Student: The target is UDP-N-acetylmuramoylalanyl-D-glutamyl-2,6-diaminopimelate-D-alanyl-D-alanine ligase from Vibrio.

Target sequence: MQKKLSATRVQTFALENSQAEFYAAKIEVDEDGCALFHLHSPFGMAEIKLNIVGKHNVANAVASAAITLNMGVPMPQVIEGLQAMQQVKGRVAVERLSPTIRLIDDTYNASVPAMKAAADLLSTFSGKRWLVLGYMAELGEESVELHRQVGQHAAQFSFEHVLTYGEDTKAISEETGGIHFEDHQSMLEYVEQNILLDSQSQHTLLVKGANSAQMGKVAAALKEKLK

Starting minibinder: DFYFKVEFEFRESKEEFIEIIEMAIAAFEAFVKYLRKKIKESGSGDSEDSKEIENFLDQLYKEFVKSAKKAIENSSGGIYTFHFSFYFRF

Structure prediction before any mutation:
């Protein structure tokens, strides 16, 4: 008697590789950082507008569509579900403080990959872009070099403002041409003064650092000062 | 009778895998809501067949979420395997 075996289906997906079975095309990112794209799949093509922040979520949506379409969920319901998602609590929080100012509070923790992803996200915004970083913690003897790697990655985007806090983040400000601060208050004063002097521009600020750097206090102060 | 099985293997960060699964749950939830609406619109919501379909949808949703949770908990070496098996007798 032949054993019944379930077939494992292996399918491919990619962000923009048209050789994959599931892929995205015509990716546009709106002013709030939410993507609009065309999903291509063996089940058809669909336009999808995400209401969660980050271009990286396009790839996540393509993978999720691959799972659910292969399970038999019809395309309209896949689209409806993906578009109904709202910002996940405890992840990247984007808040409009005024018509010209956005704050991205990403201050829960920090790692080299997370810092690089934060820079990638900030790079998708137009106007004046502020990378406001506290240190990464518990990195041991390689800490300065790991901070330098973050700085080297961020430097490729030519952010208009890079501000750093914590001794080892000097490597980041060195690589980016940014400004190092010895305390939160002087960092906050710099932001406030320079936004006031440039009040006609759009400003997007991303705040990140290890929990021990307490950059959440910086983000909270900015929310209060820049409304 | 209805049986299907799907298996996906992901080589993503844990954070990316969780995001993918959360989106998949959202899509599946929309599907379950759609099917419930169709049952109600047919005017057969109190029939024996309609109650059986509702039970099927509840079980299917619960098993999907359970499988997703297991995949997150049982990661090995940066590889996440999502297994979903479901059997239902109509």
């Amino acid at each position: 008697m032949q054993k019944k075996l379930s077939a494992t289906r292996v399918q491919t997906f990619a962000l923009e590789n048209s050789q994959a079975e599931f892929y995205a095309a015509k990716i546009e990112v709106d002013e709030d950082g939410c993507a609009l794209f065309h999903l291509h799949s063996p089940f058809g093509m669909a336009e999808i507008k995400l209401n969660i922040v980050g271009k990286h979520n396009v790839a996540n949506a393509v993978a999720s569509a691959a799972i659910t379409l292969n399970m038999g969920v019809p395309m309209p319901q896949v689209i409806e579900g993906l578009q109904a998602m709202q910002q996940v609590k405890g992840r990247v929080a984007v808040e409009r403080l005024s018509p010209t100012i956005r704050l991205i509070d990403d201050t829960y923790n920090a790692s080299v990959p997370a810092m690089k992803a934060a820079a990638d996200l900030l790079s998708t915004f137009s106007g004046k872009r502020w990378l406001v970083l506290g240190y990464m913690a518990e990195l041991g003897e390689e800490s300065v070099e790991l901070h330098r790697q973050v700085g080297q990655h961020a430097a490729q985007f030519s952010f208009e403002h890079v501000l750093t806090y914590g001794e080892d983040t000097k490597a980041i400000s060195e690589e980016t041409g940014g400004i190092h601060f010895e305390d939160h208050q002087s960092m906050l004063e710099y932001v406030e003064q320079n936004i006031l002097l440039d009040s006609q521009s759009q400003h997007t600020l991303l705040v990140k650092g290890a929990n021990s750097a307490q950059m959440g206090k910086v983000a909270a102060a900015l929310k209060e000062k820049l409304k | 009778d209805f049986y299907f099985k799907v298996e996906f293997e992901f080589r993503e960060s844990k954070e990316e895998f969780i995001e993918i699964i959360e989106m998949a749950i959202a899509a599946f939830e929309a599907f379950v809501k759609y099917l419930r609406k169709k049952i109600k619109e047919s005017g057969s919501g109190d029939s024996e067949d309609s109650k059986e379909i509702e039970n099927f949808l509840d079980q299917l949703y619960k098993e999907f979420v359970k499988s997703a949770k297991k995949a997150i908990e049982n990661s090995s070496g940066g590889i996440y395997t999502f297994h979903f098996s479901f059997y239902f007798r109509f």

Tutor: Nothing here is measured in a lab; every structure and outcome comes from computer prediction.

Student: How does the design with valine in place of the binder's Phe4 fare against the starting one?

Tutor: It is predicted to fare far better and becomes the running best. On the binder's first strand, Phe4 only grazes target Met71, whereas valine packs against it. Binder Val6 also gains target Asn70, though Glu7 leaves target Thr8. A compact, strand-favouring side chain probably fits more snugly here.

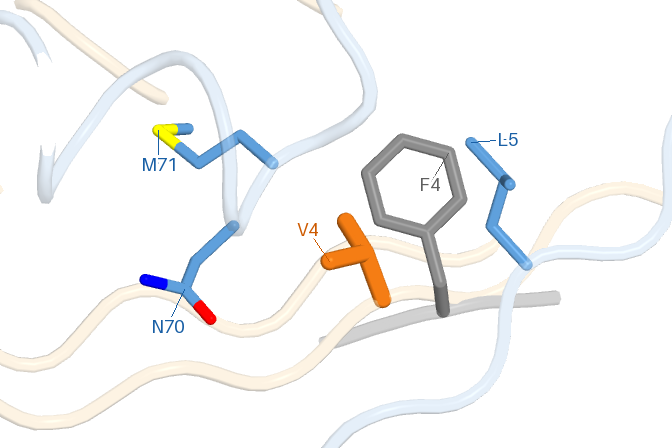
Valine in place of Phe4 near target Leu5, Asn70 and Met71, with the old side chain gray, the new one orange and target residues blue. Dashes in these pictures mark polar contacts in a single prediction; a bond that most other predictions lack is treated as absent in the text.

Student: With histidine in place of Tyr3 and serine in place of Ile20, does the binder bind more or less avidly?

Tutor: Far less avidly, the prediction suggests. Tyr3 pairs its backbone with target Leu5 and packs on target Ser6, while Ile20, in the binder's first helix, rests on target Asn60 and Ala63. The variant has no reliable placement, so I can't describe new contacts or blame either edit alone.

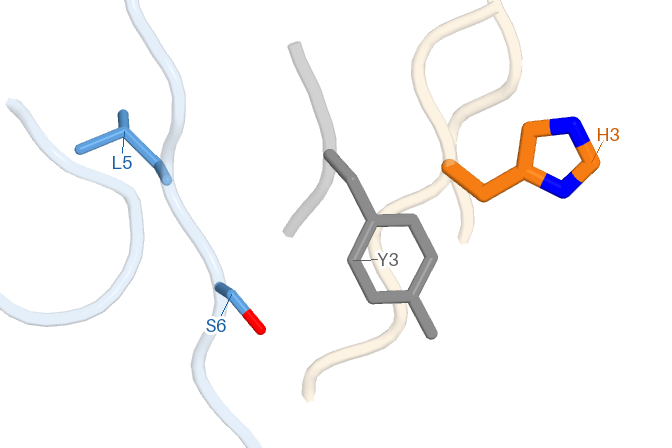
Histidine in place of Tyr3, overlaid on the earlier pose beside target Leu5 and Ser6.

Student: What verdict would you give leucine in place of Phe88?

Tutor: Unfavourable; predicted binding goes down. Neither side chain at this position on the binder's second strand keeps hold of the target, yet binder Ala27 loses target Val78. Perhaps the larger ring supports the binder's own fold.

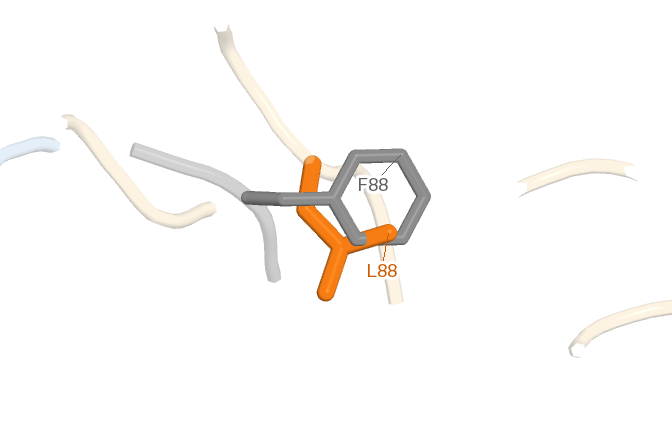
Leucine in place of Phe88, with no target residue near enough to draw.

Student: Is binding preserved with leucine in place of Glu9 and serine in place of His83?

Tutor: No, it's predicted to be reduced. Neither strand position has a lasting target contact before or after. Binder Tyr3 loses its backbone bond to target Leu5, and binder Glu19 its salt bridge to target Arg91, but the contacts don't show why.

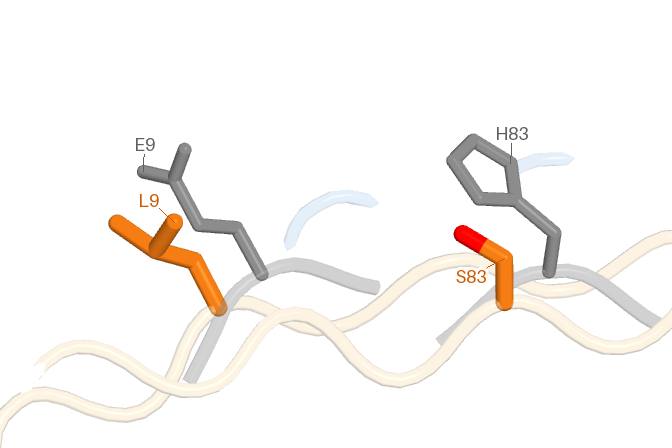
Leucine in place of Glu9 and serine in place of His83, with no target residue close by.

Student: Would you label proline in place of Phe8 a gain, a loss or neutral?

Tutor: A large predicted loss. From the first strand, Phe8 packs against target Gln11, Ala66, Ile67 and Asn70. Proline keeps none of this, the binder shifts, and binder Phe10 also leaves target Ile67. Proline lacks both the broad ring and a backbone NH, so packing and strand structure probably suffer together.

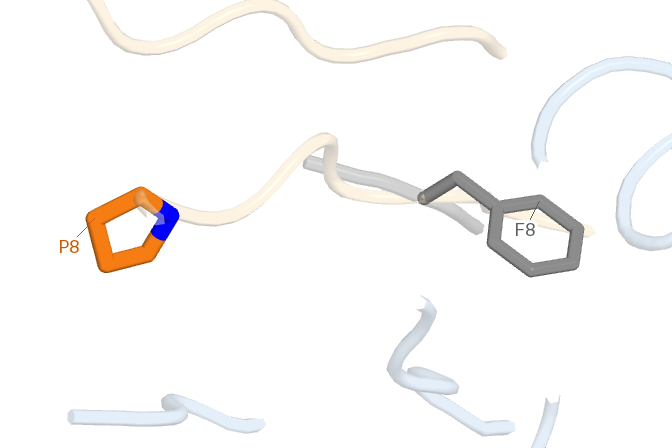
Proline in place of Phe8, with the old binder overlaid on the new pose and no target residue in range.

Student: Are leucine in place of Glu16 and serine in place of Ile20 expected to increase affinity?

Tutor: No; a large decrease is expected. Glu16 skims target Asn60, and leucine only skims that residue and target His56. Serine hydrogen-bonds to Asn60 but gives up isoleucine's packing on it and on target Ala63, and the binder moves. Both designs containing Ser20 do badly, which suggests nonpolar bulk matters there, though neither isolates that edit.

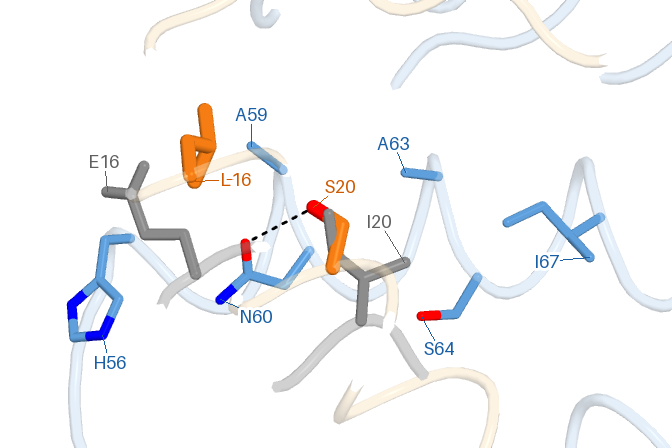
Leucine in place of Glu16 and serine in place of Ile20, near target His56, Asn60, Ala63 and Ser64.

Student: How does phenylalanine in place of Lys33 fare against the running best?

Tutor: It fares worse in the prediction. Neither residue at this first-helix position settles against the target, so the ring adds no packing. The binder shifts, and its Glu19 and Glu22 lose their salt bridges to target Arg91, for no evident reason.

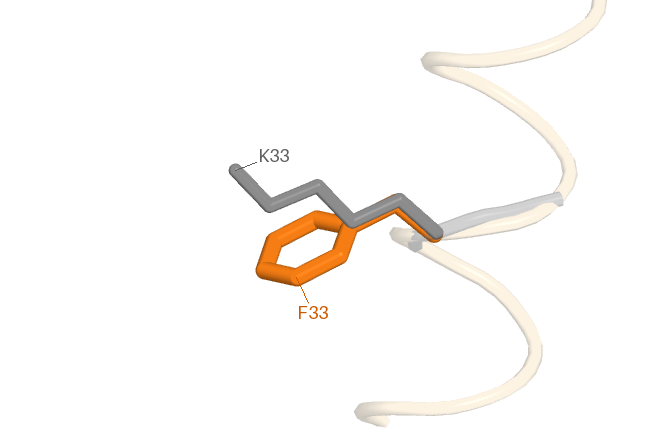
Phenylalanine in place of Lys33, with the binders overlaid and no target residue nearby.

Student: With serine in place of Glu22, is binding more or less avid?

Tutor: Less avid, by the prediction. Glu22 reaches from the first helix to form a salt bridge with target Arg91. Short, uncharged serine merely brushes target Met85, and the pose changes. Losing the charge pair plausibly costs this design.

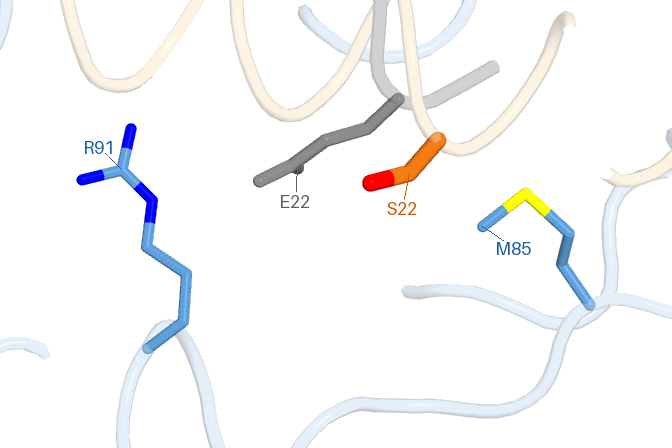
Serine in place of Glu22, with target Met85 and Arg91.

Student: What is your verdict on aspartate in place of Glu16 together with tyrosine in place of Phe28?

Tutor: Favourable; predicted binding goes up, and both edits enter the running best. Where Glu16 hardly reaches target Asn60, aspartate packs against it and forms a hydrogen bond, while binder Glu19 loses its own bond to Asn60. Tyrosine gives up Phe28's packing on target Thr68, Met71 and Val73. The shorter acid may suit the asparagine's amide better, but the credit can't be divided.

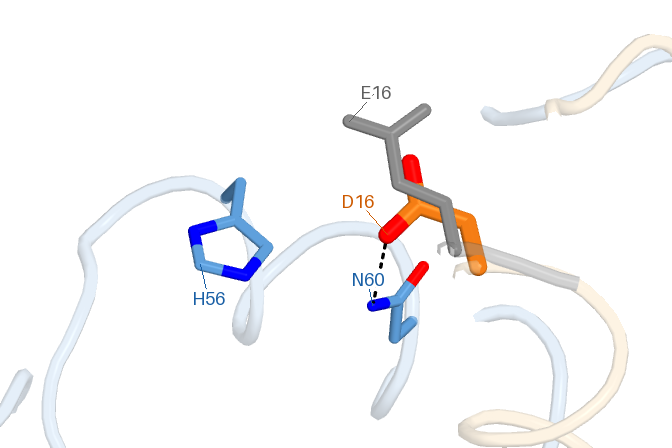
Aspartate in place of Glu16, beside target His56 and Asn60.

Student: Is binding preserved with glycine in place of Ala26?

Tutor: No, the predicted binding is reduced. Ala26, in the first helix, nestles against target Gly81 and Met85. Glycine retains only a faint touch on Gly81, and the binder shifts. The methyl group probably fills a shallow space and steadies the helix.

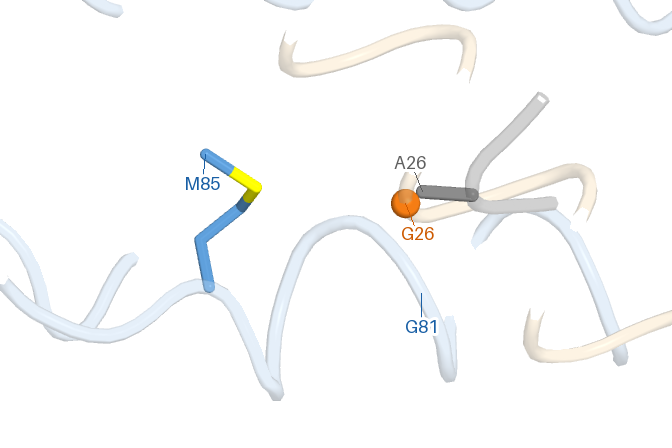
Glycine in place of Ala26, facing target Gly81 and Met85.

Student: Gain, loss or neutral for asparagine in place of Asp1?

Tutor: Neutral, as predicted, so the running best stands. At the binder's tip, Asp1 just brushes target Met1 and Lys3, and asparagine makes no lasting contact. Binder Phe8 slips off target Asn70, but the terminal charge seems dispensable.

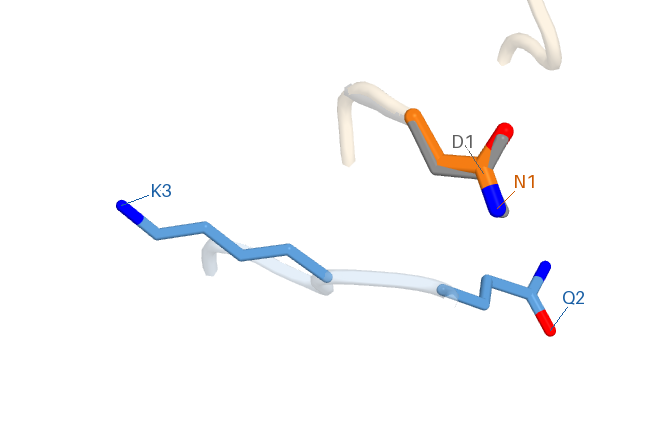
Asparagine in place of Asp1, overlaid near target Gln2 and Lys3.

Student: Is isoleucine in place of Glu22 expected to increase affinity?

Tutor: No; little change is expected, and the edit isn't kept. In the current running best, Glu22 no longer pairs with target Arg91 and only grazes target Met85, so unlike the serine edit, this one has no salt bridge to remove. Isoleucine lightly touches target Met85, Ala93, Ile104 and Asp106. Gains elsewhere, including a salt bridge from binder Glu15 to target Arg96, bring no net benefit.

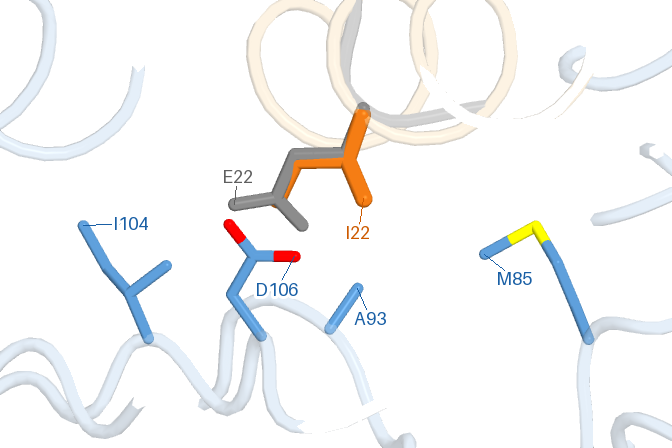
Isoleucine in place of Glu22, overlaid near target Met85, Ala93, Ile104 and Asp106.

Student: How does the design with phenylalanine in place of Tyr61 fare?

Tutor: It is predicted to fare better and becomes the running best. This position is in the binder's second helix, and neither ring stays in contact with the target. Removing the hydroxyl might improve the binder's internal packing, but the contacts offer no explanation.

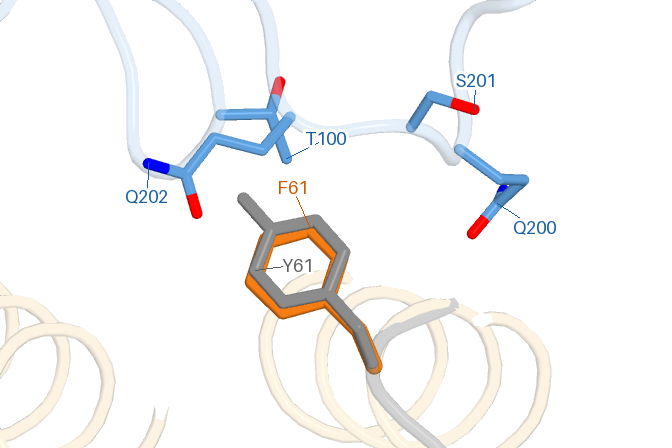
Phenylalanine in place of Tyr61, overlaid with target Thr100, Gln200, Ser201 and Gln202.

Student: With lysine in place of Glu7 and valine in place of Ala27, is binding more or less avid?

Tutor: Less avid, according to the prediction. Glu7 forms a backbone hydrogen bond with target Ala7, whereas lysine packs on target Val10 instead. Valine keeps Ala27's contacts with target Thr68 and Val78 and adds target Leu82. The binder shifts, and its Asp16 loses the hydrogen bond to target Asn60. Either edit could be responsible.

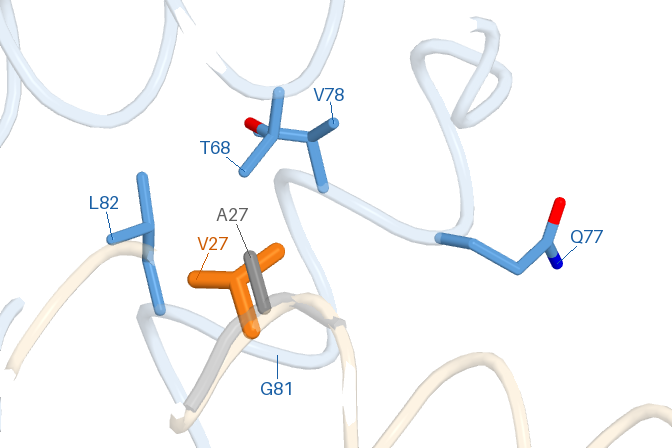
Valine in place of Ala27, overlaid among target Thr68, Val78, Gly81 and Leu82.

Student: What verdict would you give proline in place of Phe84?

Tutor: Very unfavourable; predicted binding falls sharply. Proline still touches target Met71, as Phe84 does, but the binder moves, and its Val6, Phe8 and Phe10 lose target Asn70, Ala66 and Ala63 respectively. Proline probably distorts the second strand, disturbing the neighbouring first strand too.

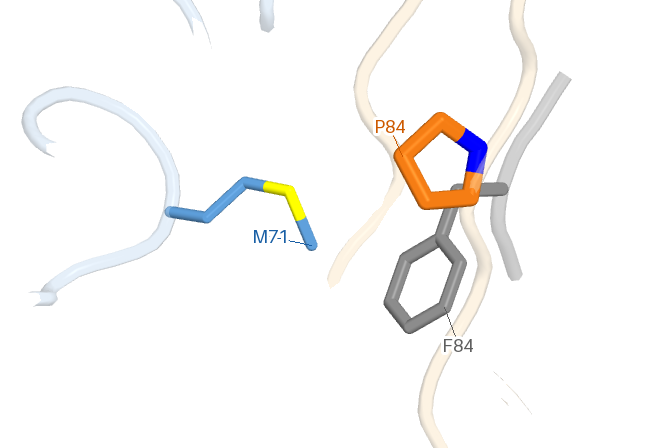
Proline in place of Phe84, overlaid beside target Met71.

Student: Is binding preserved with valine in place of Ala27 alone?

Tutor: No, a reduction is predicted. Valine adds target Gly81 and Leu82 to alanine's contacts with Thr68 and Val78. Yet the binder shifts, Asp16 again loses its bond to target Asn60, and binder Met23 leaves target Asn57. The extra bulk seems to nudge the helix out of place, and could account for the earlier loss alongside Lys7.

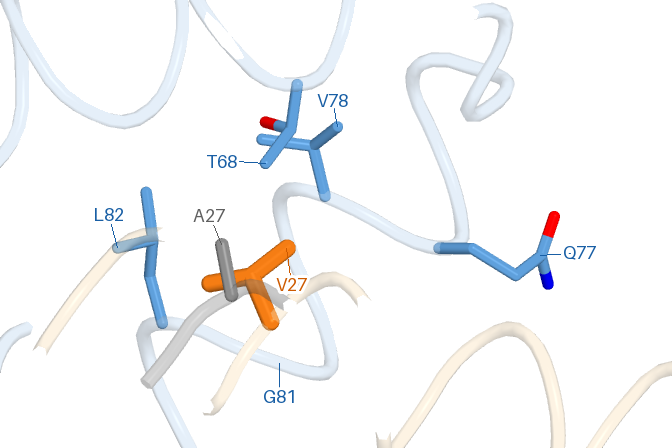
Valine in place of Ala27, surrounded by target Thr68, Gln77, Val78, Gly81 and Leu82.

Student: Gain, loss or neutral for leucine in place of Glu9 alone?

Tutor: A large predicted loss. Glu9 lightly touches target Arg9, and leucine makes no stable contact. Binder Phe10 loses target Ala63, and binder Phe82 loses target Ile67. Attraction to the arginine may help, but so faint a contact hardly explains the drop. The earlier design with Leu9 also suffers, without any such contact to lose.

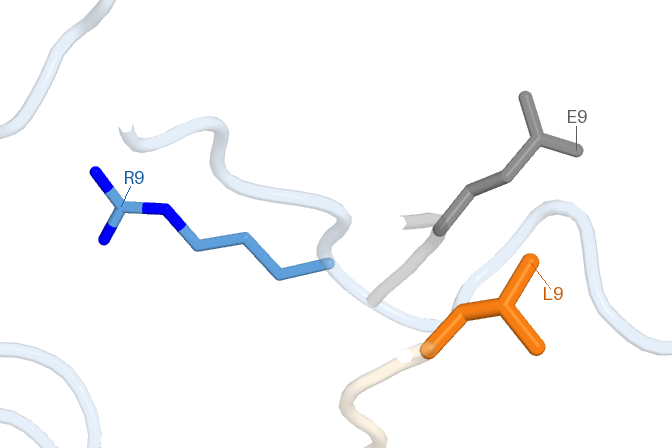
Leucine in place of Glu9, near target Arg9.

Student: Are lysine in place of Glu7 and methionine in place of Ala68 expected to increase affinity?

Tutor: No; a large decrease is expected. The backbone bond from binder position 7 to target Ala7 disappears, and second-helix position 68 has no firm target contact either way. The binder shifts, its Val6 and Phe8 losing target Asn70 and Ala66, and its Leu60 losing target Met71. Both Lys7 designs lack that backbone bond, but lysine is never tried alone.

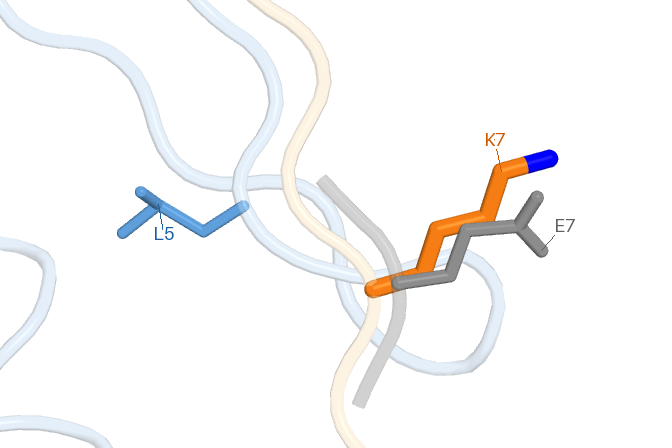
Lysine in place of Glu7, overlaid near target Leu5.

Student: Which design is best overall?

Tutor: The one with valine in place of Phe4, aspartate in place of Glu16, tyrosine in place of Phe28 and phenylalanine in place of Tyr61. It is predicted to bind far better than the starting design, with a confidently modelled interface.

Final sequence: DFYVKVEFEFRESKEDFIEIIEMAIAAYEAFVKYLRKKIKESGSGDSEDSKEIENFLDQLFKEFVKSAKKAIENSSGGIYTFHFSFYFRF

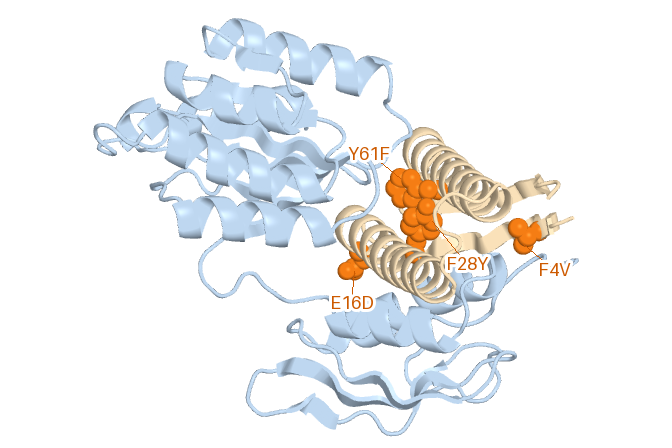
The whole final complex, with the target pale blue, the binder pale orange and side chains that differ from the start as orange spheres.

Student: What does this target want from a binder?

Tutor: The predictions favour nonpolar cover for the target helix bearing Ala63, Ala66, Ile67, Asn70 and Met71. The binder supplies it with Val6, Leu60 and the rings of Phe8, Phe10, Phe64, Phe82 and Phe84, while Glu7 pairs its backbone with target Ala7.

Along the binder's first helix, they favour bulky, nonpolar Ile20 and Met23 around target Asn60 and Ser64, with Asp16 hydrogen-bonding to Asn60. Positions 26 and 27 suit alanine, since glycine seems too small at the former and valine too large at the latter. Binder Phe31 and Tyr34 cover target Gln77, and binder Glu29 pairs with target Arg102. Valine at binder position 4 and phenylalanine at 61 help, though neither is a steady contact in the final complex.

The predictions disfavour proline in the strands, leucine at 9 or 88, phenylalanine at 33 and serine at 22, and cast suspicion on serine at 20 and lysine at 7. Extra local contacts appear to be worth little when they unseat the rest of the binder.